# An antibody Fv against a Lacticaseibacillus DUF2922 domain-containing protein

Target: MNDSVQLRLIFATSDGARRTLSLSNISAKPSAETAEALMTTIANTNMFVSKGVVLYARPLEAWYVATTVEQIYQA

Starting Fv, numbered sequentially along each chain: VH: QVQLQESGPGLVKPSETLSVTCTVSGGSSSIGSNDWGWIRQPPGKGLEWIGSIDHDGVTNYNPSLKSRVTISVDTSKNQFSLKLSSVTAADTAVYYCARLILTVAYSGPPQLHPYFDHWGQGTLVTVSS VL: DIQMTQSPSTLSASVGDSVTITCRASQSIYSLLAWYQQKPGKAPKLLIYKASTLESGVPSRFSGSGSGTEFTLTISSLQPDDFATYYCQQGRGSNLTFGQGTKLEIK

Computed backbone of the complex, before any changes:
Amino acid sequence: MNDSVQLRLIFATSDGARRTLSLSNISAKPSAETAEALMTTIANTNMFVSKGVVLYARPLEAWYVATTVEQIYQA
Amino acid sequence: QVQLQESGPGLVKPSETLSVTCTVSGGSSSIGSNDWGWIRQPPGKGLEWIGSIDHDGVTNYNPSLKSRVTISVDTSKNQFSLKLSSVTAADTAVYYCARLILTVAYSGPPQLHPYFDHWGQGTLVTVSS
Amino acid sequence: DIQMTQSPSTLSASVGDSVTITCRASQSIYSLLAWYQQKPGKAPKLLIYKASTLESGVPSRFSGSGSGTEFTLTISSLQPDDFATYYCQQGRGSNLTFGQGTKLEIK
């Protein structure tokens, strides 16, 4: 079982930069279709604007990032 | 275990600026790796969200407070802060800092689900002449 | 803004009882609801997110249900530690709002 899991969603901003939205408490790896649906929903909302820039304007990538930690010694 | 601790002035005069700082410690939590929020509770009353700040310093504020609120991060001190300007007696409250978690909910279209998983103990700020 | 209304405002119960607290949203929030417990003089503690998912370390006698506009928190077999005030919080709107609270008192 993984010690931590994130879903990292990478978008293009409206001015062409890359921006990552990190989600936690992910219980299972989503399908590509589900990840795209989520990112499309986020891109279709205009509540994520900073200084005239839409932060999550266009979906680019989705990453399921899992980290495991194992203690191999204890005194 | 992330630990959050607020520090604030205790007493602020009307029309002045209220300032509260949250110090983050414990576990593997880093201020620059997480999202954070401020919530307040007037004595004997319910909870009111003030605003949040993400790991890149992007803020989101309660619309009723937006013109008076500034939230900022100091990564070198592992702290984030709340400033509320032009205070009145209505701003008397316990001020809580909390860690904001974003997850996914799949009821209907897939959507972001923000909630607060760890809270500081709170600090009372009284606005009095 | 999405308004959250809790009922009842106050609920009296005995150790061993089962109780249900209701939270209603002014518009659909799908399942974007969290529940918090707060004891006097203490900070709120997360119990449930996504309407029905228990936070790690929360006893299984707590359960949440609902979607859309009506949600419930059920506490089965009340323990002395459960007498507190409970708040719901919606996560759909850009302005995160809480219910006004339900105080659960020992009878």
């Amino acid at each position: 079982m993984n010690d931590s899991v994130q879903l990292r969603l990478i978008f293009a901003t409206s001015d062409g930069a890359r921006r990552t939205l990190s989600l936690s408490n992910i219980s299972a790896k989503p399908s590509a279709e589900t990840a795209e649906a989520l990112m499309t929903t986020i891109a279709n909302t205009n509540m994520f604007v900073s200084k005239g820039v839409v932060l999550y304007a266009r979906p680019l990538e989705a990453w399921y990032v899992a980290t495991t930690v194992e203690q191999i010694y204890q005194a | 275990q992330v630990q959050l601790q607020e520090s604030g002035p205790g007493l602020v005069k009307p029309s002045e600026t209220l300032s509260v700082t949250c110090t983050v410690s414990g576990g593997s939590s880093s201020i620059g790796s997480n999202d954070w929020g401020w919530i307040r509770q007037p004595p004997g009353k319910g909870l009111e969200w003030i605003g949040s700040i993400d790991h890149d310093g992007v803020t989101n504020y309660n619309p009723s407070l937006k013109s008076r609120v500034t939230i900022s991060v100091d990564t070198s001190k592992n702290q984030f802060s709340l400033k509320l300007s032009s205070v009145t007696a209505a701003d008397t409250a316990v001020y809580y800092c909390a860690r904001l978690i974003l997850t996914v909910a799949y009821s209907g279209p897939p959507q972001l689900h923000p909630y607060f998983d760890h809270w500081g103990q709170g600090t009372l700020v009284t606005v009095s002449s | 803004d999405i308004q959250m209304t809790q009922s009842p405002s106050t609920l009296s119960a005995s150790v061993g009882d089962s109780v249900t607290i209701t939270c209603r949203a002014s518009q659909s929030i799908y399942s974007l609801l969290a529940w918090y417990q707060q004891k006097p003089g203490k900070a709120p503690k997360l119990l449930i997110y996504k309407a029905s998912t228990l936070e790690s370390g929360v006893p299984s006698r707590f359960s949440g249900s609902g979607s859309g506009t009506e949600f419930t928190l059920t506490i089965s077999s009340l323990q002395p530690d459960d007498f507190a005030t409970y708040y719901c919080q919606q996560g759909r709107g850009s302005n995160l709002t809480f219910g006004q609270g339900t105080k659960l008192e020992i009878k």

The structures here were all modelled, so every effect on binding is a prediction rather than a measurement.

## Candidate 1: heavy-chain P109L + L112W

In CDR-H3, P109 grazed target T41, while L112 sat against target L21, L23, I42 and F48. Predicted affinity with P109L + L112W diminished, and the starting design remained the template. No reliable pose emerged. Tryptophan may have crowded that hydrophobic patch, or losing proline may have loosened the loop.

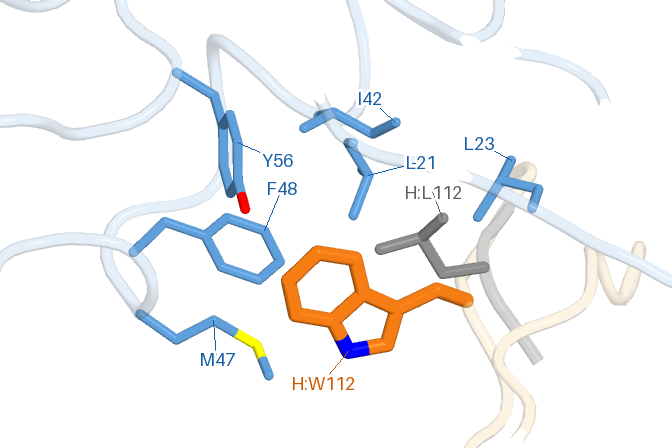
Heavy-chain L112W near target L21, L23, I42 and F48, with the old side chain gray, the new one orange and target residues blue. In every panel, a dashed line is a polar contact in that particular model; some don't hold up in repeat predictions, and the text doesn't count them.

## Candidate 2: heavy-chain D56Y + T103Y

D56, in CDR-H2, formed a salt bridge with target R19, and T103, in CDR-H3, hydrogen-bonded to the backbone of target S24 and N25. The D56Y + T103Y variant was predicted to bind far better and became the template.

The pose shifted. Heavy-chain Y56 lay on target T20 and hydrogen-bonded to S22, while Y103 only skimmed target N25 and S27. Heavy-chain V104 reached target I26 and paired backbones with N25, and heavy-chain Y106 bonded to the backbone of target A28. This reseating may have outweighed the lost bonds.

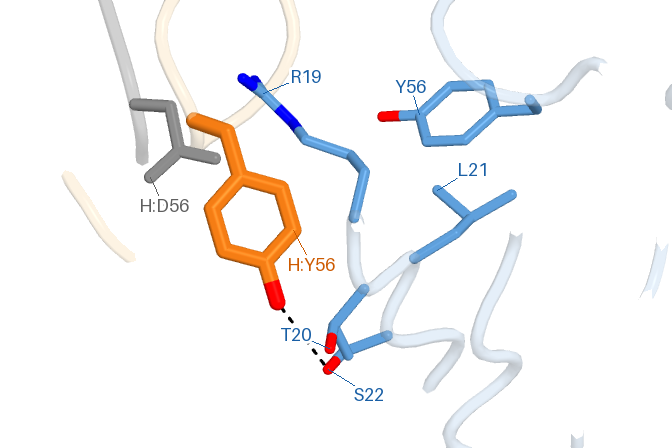
Heavy-chain D56Y with target R19, T20, L21 and S22.

## Candidate 3: heavy-chain Y56D + Y115F

Y56 held target T20 and S22, whereas Y115, in CDR-H3, no longer had a steady partner. For Y56D + Y115F, predicted binding improved, and both changes were kept. The restored aspartate only brushed target R19 and T20, and F115 made no lasting contact, so the contacts did not explain the gain.

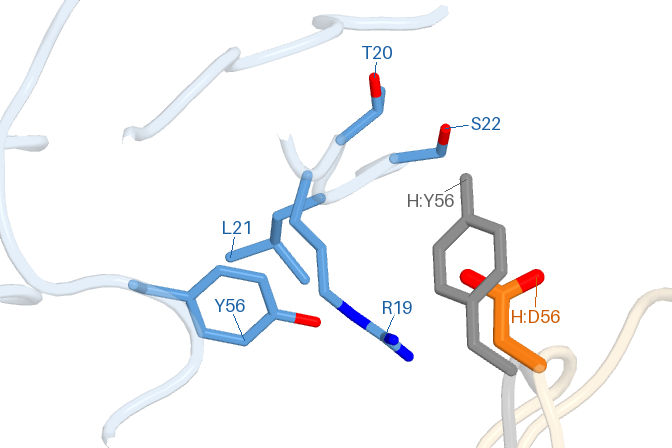
Heavy-chain Y56D with target R19, T20, L21 and S22.

## Candidate 4: heavy-chain D35Y + V104I

D35, in CDR-H1, had no stable target contact. V104 touched target L23, I26 and L38 and paired backbones with N25. With D35Y + V104I, computed binding went down, and the template stood.

Y35 reached target L21 and the S22 backbone, and heavy-chain D54 and D56 bridged to target R19. However, I104 lost the backbone bond, heavy-chain H55 left target S22, and heavy-chain Y106 left target A28 and P30. The additions apparently did not repay these losses.

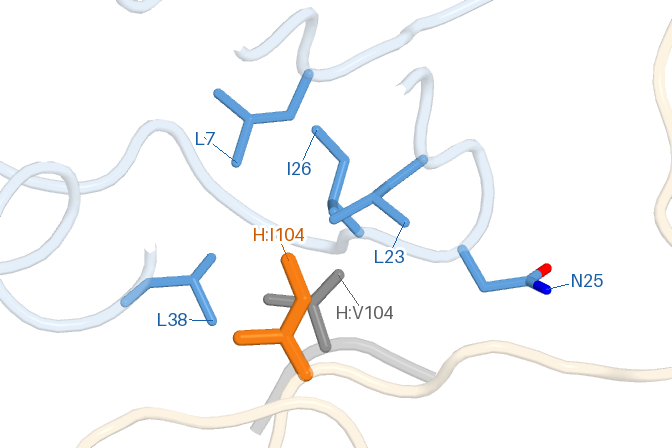
Heavy-chain V104I with target L7, L23, I26 and L38.

## Candidate 5: heavy-chain Y103T + P114R

Y103 rested on target N25, and P114, in CDR-H3, had no steady contact. All told, the Y103T + P114R variant was predicted to bind more strongly, and it took over as template.

Threonine's small hydroxyl side chain again bonded to the backbone of target S24 and N25, while R114 grazed target M47. The heavy-chain D54 and D56 salt bridges to target R19 returned, plausibly offsetting some lost packing. Only P114R + Y115F now separated the template from the start, so that pair accounted for the net predicted gain.

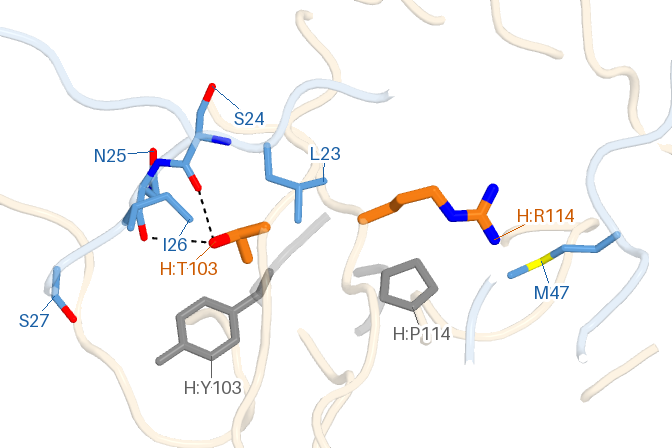
Heavy-chain Y103T + P114R with target S24, N25 and M47.

## Candidate 6: heavy-chain L102K + V104I

L102, in CDR-H3, lay against target L21 and L23 and paired backbones with S24; V104 touched target L38. Following L102K + V104I, the Fv was expected to bind far less tightly, and the pair was dropped.

I104 added target L23 and P30, but K102 kept only L21. Both salt bridges to target R19 vanished, as did the bond from heavy-chain T103 to target S24. A charge among the target's leucines was the likelier culprit.

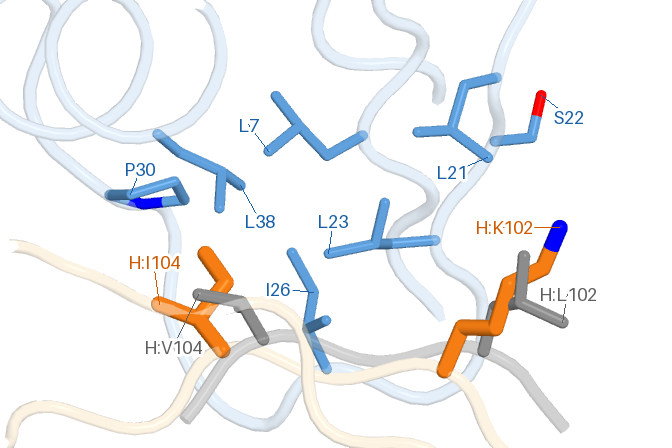
Heavy-chain L102K + V104I with target L21, L23, P30 and L38.

## Candidate 7: heavy-chain V58T + L112W

V58, in CDR-H2, contacted target R19 and L55, and L112 contacted target L23 and F48. Predicted affinity with V58T + L112W fell far below the template's.

T58 hydrogen-bonded to R19 but left L55. W112 spread over target L21, L23, I42 and F48, while heavy-chain L102 lost target L21 and light-chain S94 lost target M47. The large ring may have gained its contacts at its neighbours' expense.

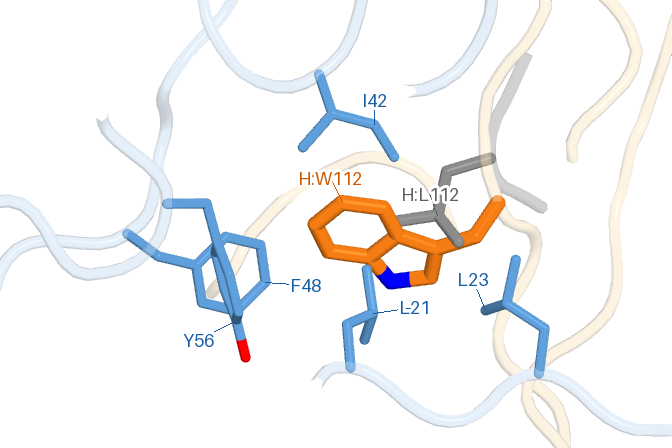
Heavy-chain L112W with target L21, L23, I42 and F48.

## Candidate 8: heavy-chain V104F + P110G

Both CDR-H3 residues met a target helix, V104 at L38 and P110 at A37 and L38. The V104F + P110G variant bound far worse in the prediction and was set aside.

F104 added target T34, and heavy-chain P109 gained a backbone bond to target L38, but G110 hardly reached the helix. Glycine removed proline's packing surface and rigidity, which may have masked any benefit from phenylalanine.

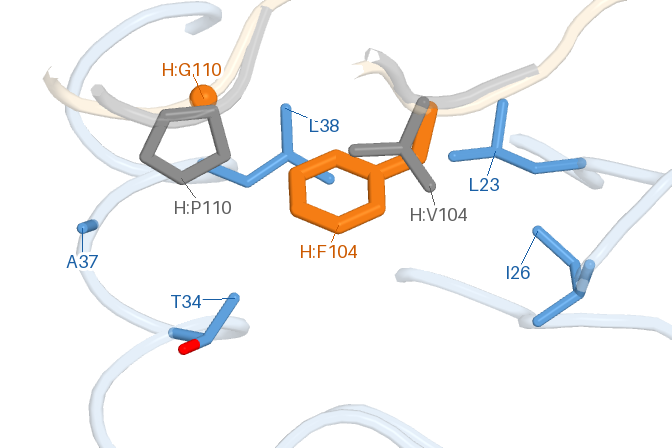
Heavy-chain V104F + P110G with target T34, A37 and L38.

## Candidate 9: heavy-chain Y106R + light-chain G93D

Heavy-chain Y106, in CDR-H3, leaned on target T34, and light-chain G93, in CDR-L3, skimmed target M47. For this pair, modelled binding worsened greatly, and neither change was kept. The complex could not be placed with confidence. Both changes put charge beside uncharged residues, a possible but unproven cause.

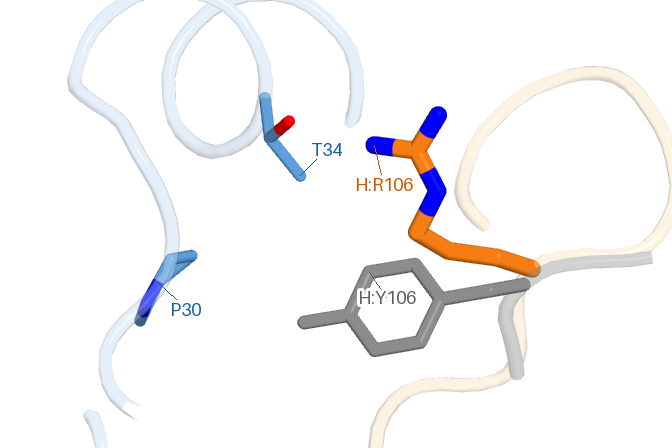
Heavy-chain Y106R, laid onto the template's pose, with target P30 and T34.

## Candidate 10: heavy-chain L102G + light-chain R92Y

Heavy-chain L102 covered target L21 and L23 and bonded to the S24 backbone; light-chain R92, in CDR-L3, brushed target M47. With these changes, predicted binding went sharply down, leaving the template in place.

G102 kept the backbone bond but lost the packing, while Y92 stayed marginal at M47. Together with L102K, this suggested that heavy-chain position 102 needed hydrophobic bulk.

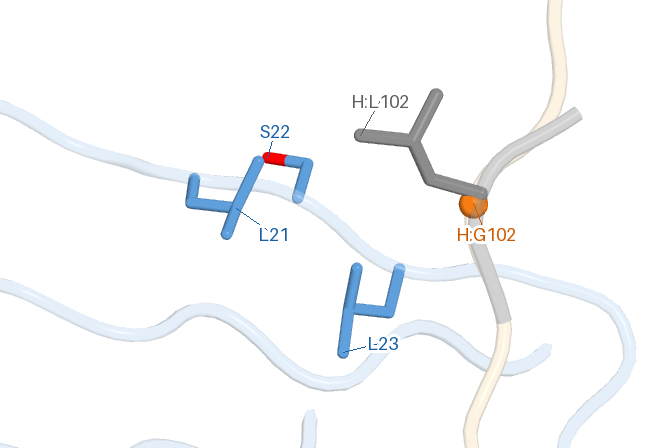
Heavy-chain L102G with target L21, S22 and L23.

## Candidate 11: heavy-chain Y106R + light-chain Y49R

Heavy-chain Y106 rested on target T34, and light-chain Y49, a framework residue, both lay against and hydrogen-bonded to target N25. All told, the variant was computed to bind far more weakly and was discarded.

R106 scarcely met T34, and R49 kept the hydrogen bond without the packing. Flexible arginines were probably poor substitutes for flat rings, though neither change was tested alone.

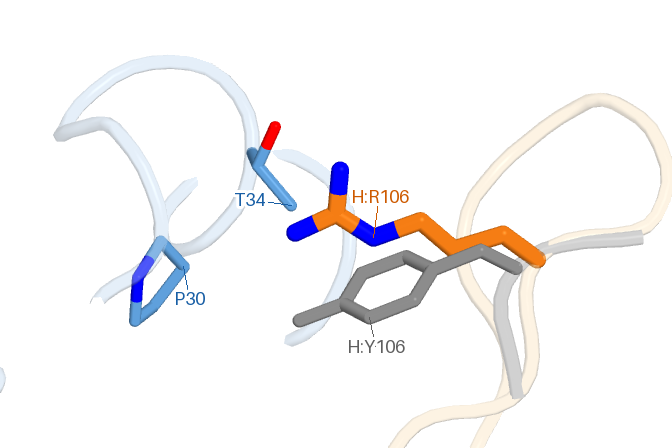
Heavy-chain Y106R with target P30 and T34.

## Candidate 12: heavy-chain H55L + I101H

H55, in CDR-H2, lightly touched target T20, and I101, in CDR-H3, lightly touched target S24 and N25. Following H55L + I101H, predicted binding was far less tight, so the template was unchanged. No dependable pose was found. Such faint contacts could not explain the loss; these residues may have supported the loops' shapes.

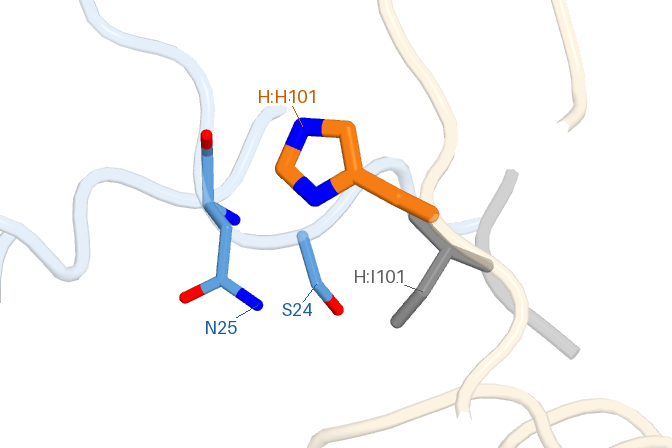
Heavy-chain I101H with target S24 and N25.

## Candidate 13: heavy-chain I101L + light-chain Y49F

Heavy-chain I101 bordered target S24 and N25, while light-chain Y49 held N25 by packing and a hydrogen bond. Predicted affinity diminished steeply, and these changes were also dropped. The pose was again uncertain. Phenylalanine lacked the hydroxyl for bonding to N25, and leucine's different branching may have disturbed CDR-H3.

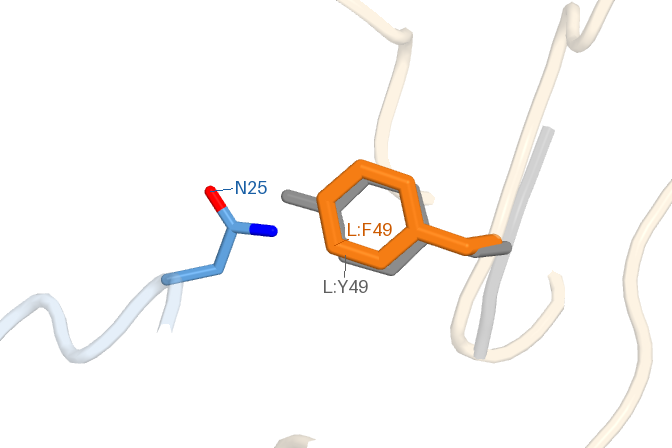
Light-chain Y49F with target N25.

## Candidate 14: heavy-chain D35Y + V104I

The changes from candidate 4 now met a template carrying heavy-chain T103 and R114. D35 still had no steady partner, and V104 touched only target L38. The D35Y + V104I variant was predicted to bind better and became the template.

Y35 lay against target S22 and hydrogen-bonded to its backbone, while I104 kept L38. This time position 104 had no backbone bond to lose, so the tyrosine's contacts seem to have come without the earlier cost.

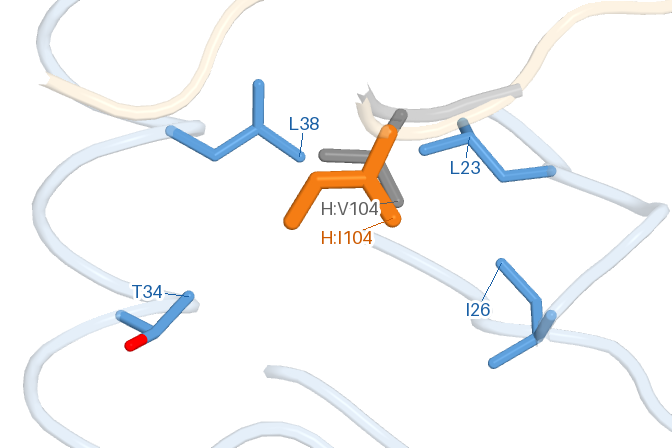
Heavy-chain V104I with target L23, I26, T34 and L38.

## Candidate 15: heavy-chain D56N + L112V

D56 formed a salt bridge with target R19, and L112 contacted target L23, I42 and F48. For D56N + L112V, computed binding worsened, and the template stayed.

Neutral N56 only grazed R19, heavy-chain D54 lost its bridge too, and the shorter V112 no longer reached F48. Either the lost charge pairing or the reduced packing could have been responsible.

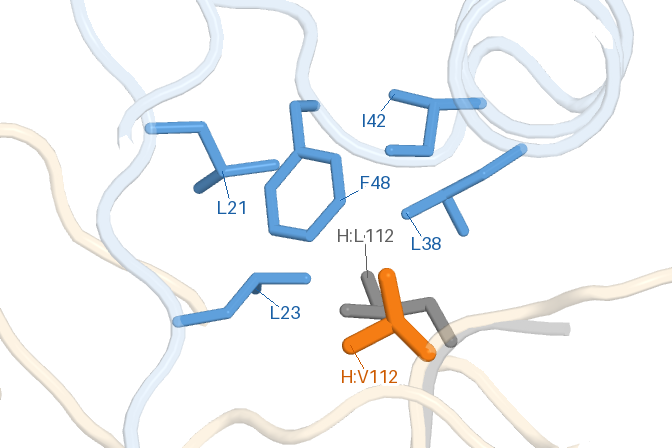
Heavy-chain L112V with target L23, I42 and F48.

## Candidate 16: heavy-chain L102F + I104F

L102 touched target L21 and L23 and paired backbones with S24, while I104 touched only target L38. With L102F + I104F, predicted binding went up, and both changes were carried forward.

F102 kept those contacts and added target F48. F104 extended across target L7, L23, I26, P30, T34 and L38, and heavy-chain L112 regained target L21. The rings appeared to fill the hydrophobic surface between strand and helix. Unlike in candidate 8, F104 had heavy-chain P110, F102 and Y35 alongside, any of which may have helped.

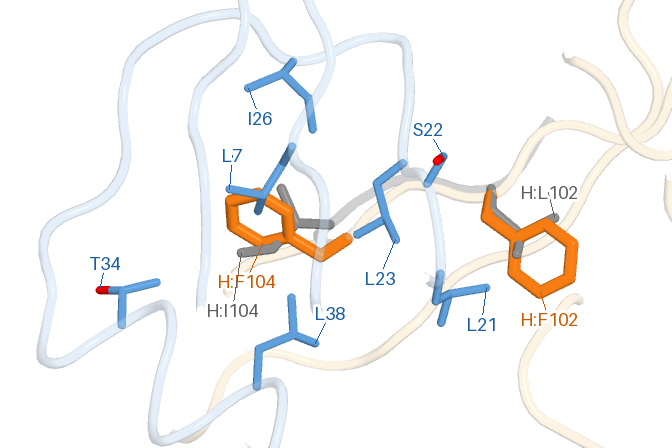
Heavy-chain L102F + I104F with target L7, L21, L23, I26, T34 and L38.

## Candidate 17: heavy-chain T103Y + light-chain R92Y

Heavy-chain T103 bonded to the backbone of target S24 and N25, and light-chain R92 skimmed target M47. All told, this variant was predicted to bind far more weakly and was not kept.

No trustworthy pose resulted. T103Y had accompanied a gain in candidate 2, where the pose shifted, and the enlarged neighbours may now have prevented that adjustment. Light-chain R92Y, also present in candidate 10, could equally have contributed.

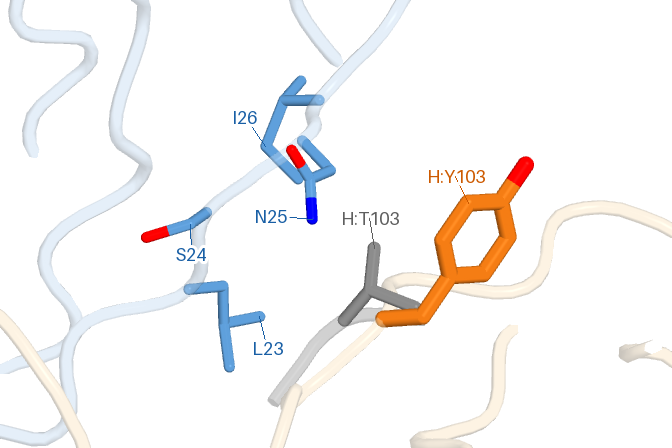
Heavy-chain T103Y with target L23, S24, N25 and I26.

## Candidate 18: heavy-chain P110F + light-chain R92L

Heavy-chain P110 sat against target T34, A37 and L38, while light-chain R92 remained at the edge of target M47. Following these changes, the Fv was expected to bind less tightly, and the template held.

F110 kept proline's contacts and added a backbone hydrogen bond to target T41, but heavy-chain Y106 lost target T34. L92 only brushed M47. The larger, less constrained residue at 110 may have rearranged the loop.

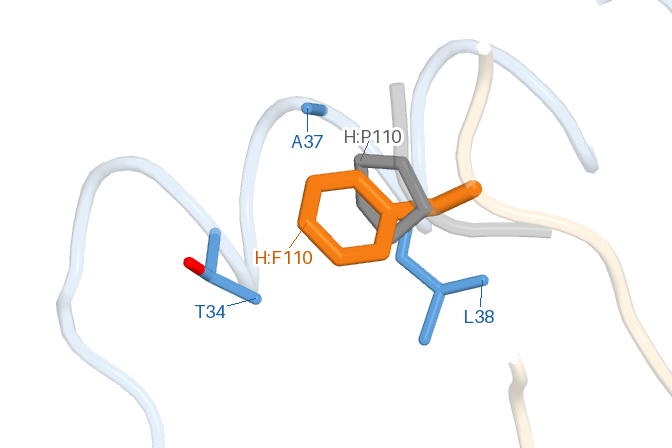
Heavy-chain P110F with target T34, A37 and L38.

## The final design and what the target wants

Candidate 16 was the best overall, with a confidently modelled interface and far better predicted binding than the start. It carried heavy-chain D35Y + L102F + V104F + P114R + Y115F.

Final Fv: VH: QVQLQESGPGLVKPSETLSVTCTVSGGSSSIGSNYWGWIRQPPGKGLEWIGSIDHDGVTNYNPSLKSRVTISVDTSKNQFSLKLSSVTAADTAVYYCARLIFTFAYSGPPQLHRFFDHWGQGTLVTVSS VL: DIQMTQSPSTLSASVGDSVTITCRASQSIYSLLAWYQQKPGKAPKLLIYKASTLESGVPSRFSGSGSGTEFTLTISSLQPDDFATYYCQQGRGSNLTFGQGTKLEIK

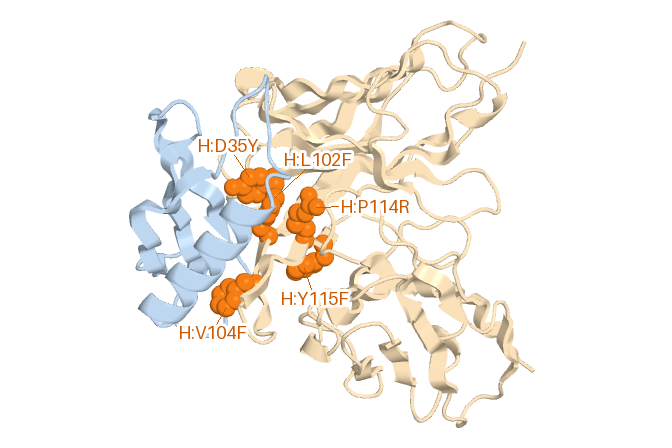
The final complex, with the target pale blue, the Fv pale orange and side chains differing from the start as orange spheres.

The predictions favored a hydrophobic CDR-H3 covering target L21, L23, L38, I42 and F48: phenylalanines at heavy-chain 102 and 104, a medium-sized leucine at 112, and P110 and Y106 against the helix. Heavy-chain R114, which ended up against target F48, and F115 helped as a pair.

Around that core, they favored polar anchors. Heavy-chain Y35, the backbone of 102 and the small T103 bonded to the target backbone at S22, S24 and N25. Light-chain Y49 held target N25, and heavy-chain D54 and D56 paired with target R19, although an earlier pose managed without those bridges.

The predictions disfavored variants with lysine or glycine at heavy-chain 102, tryptophan or valine at 112, arginine at 106, or replacements of heavy-chain I101, P110 or light-chain Y49 or R92. Because changes always came in pairs, these cautions remain inferences, and the same pair could help or hurt depending on its template.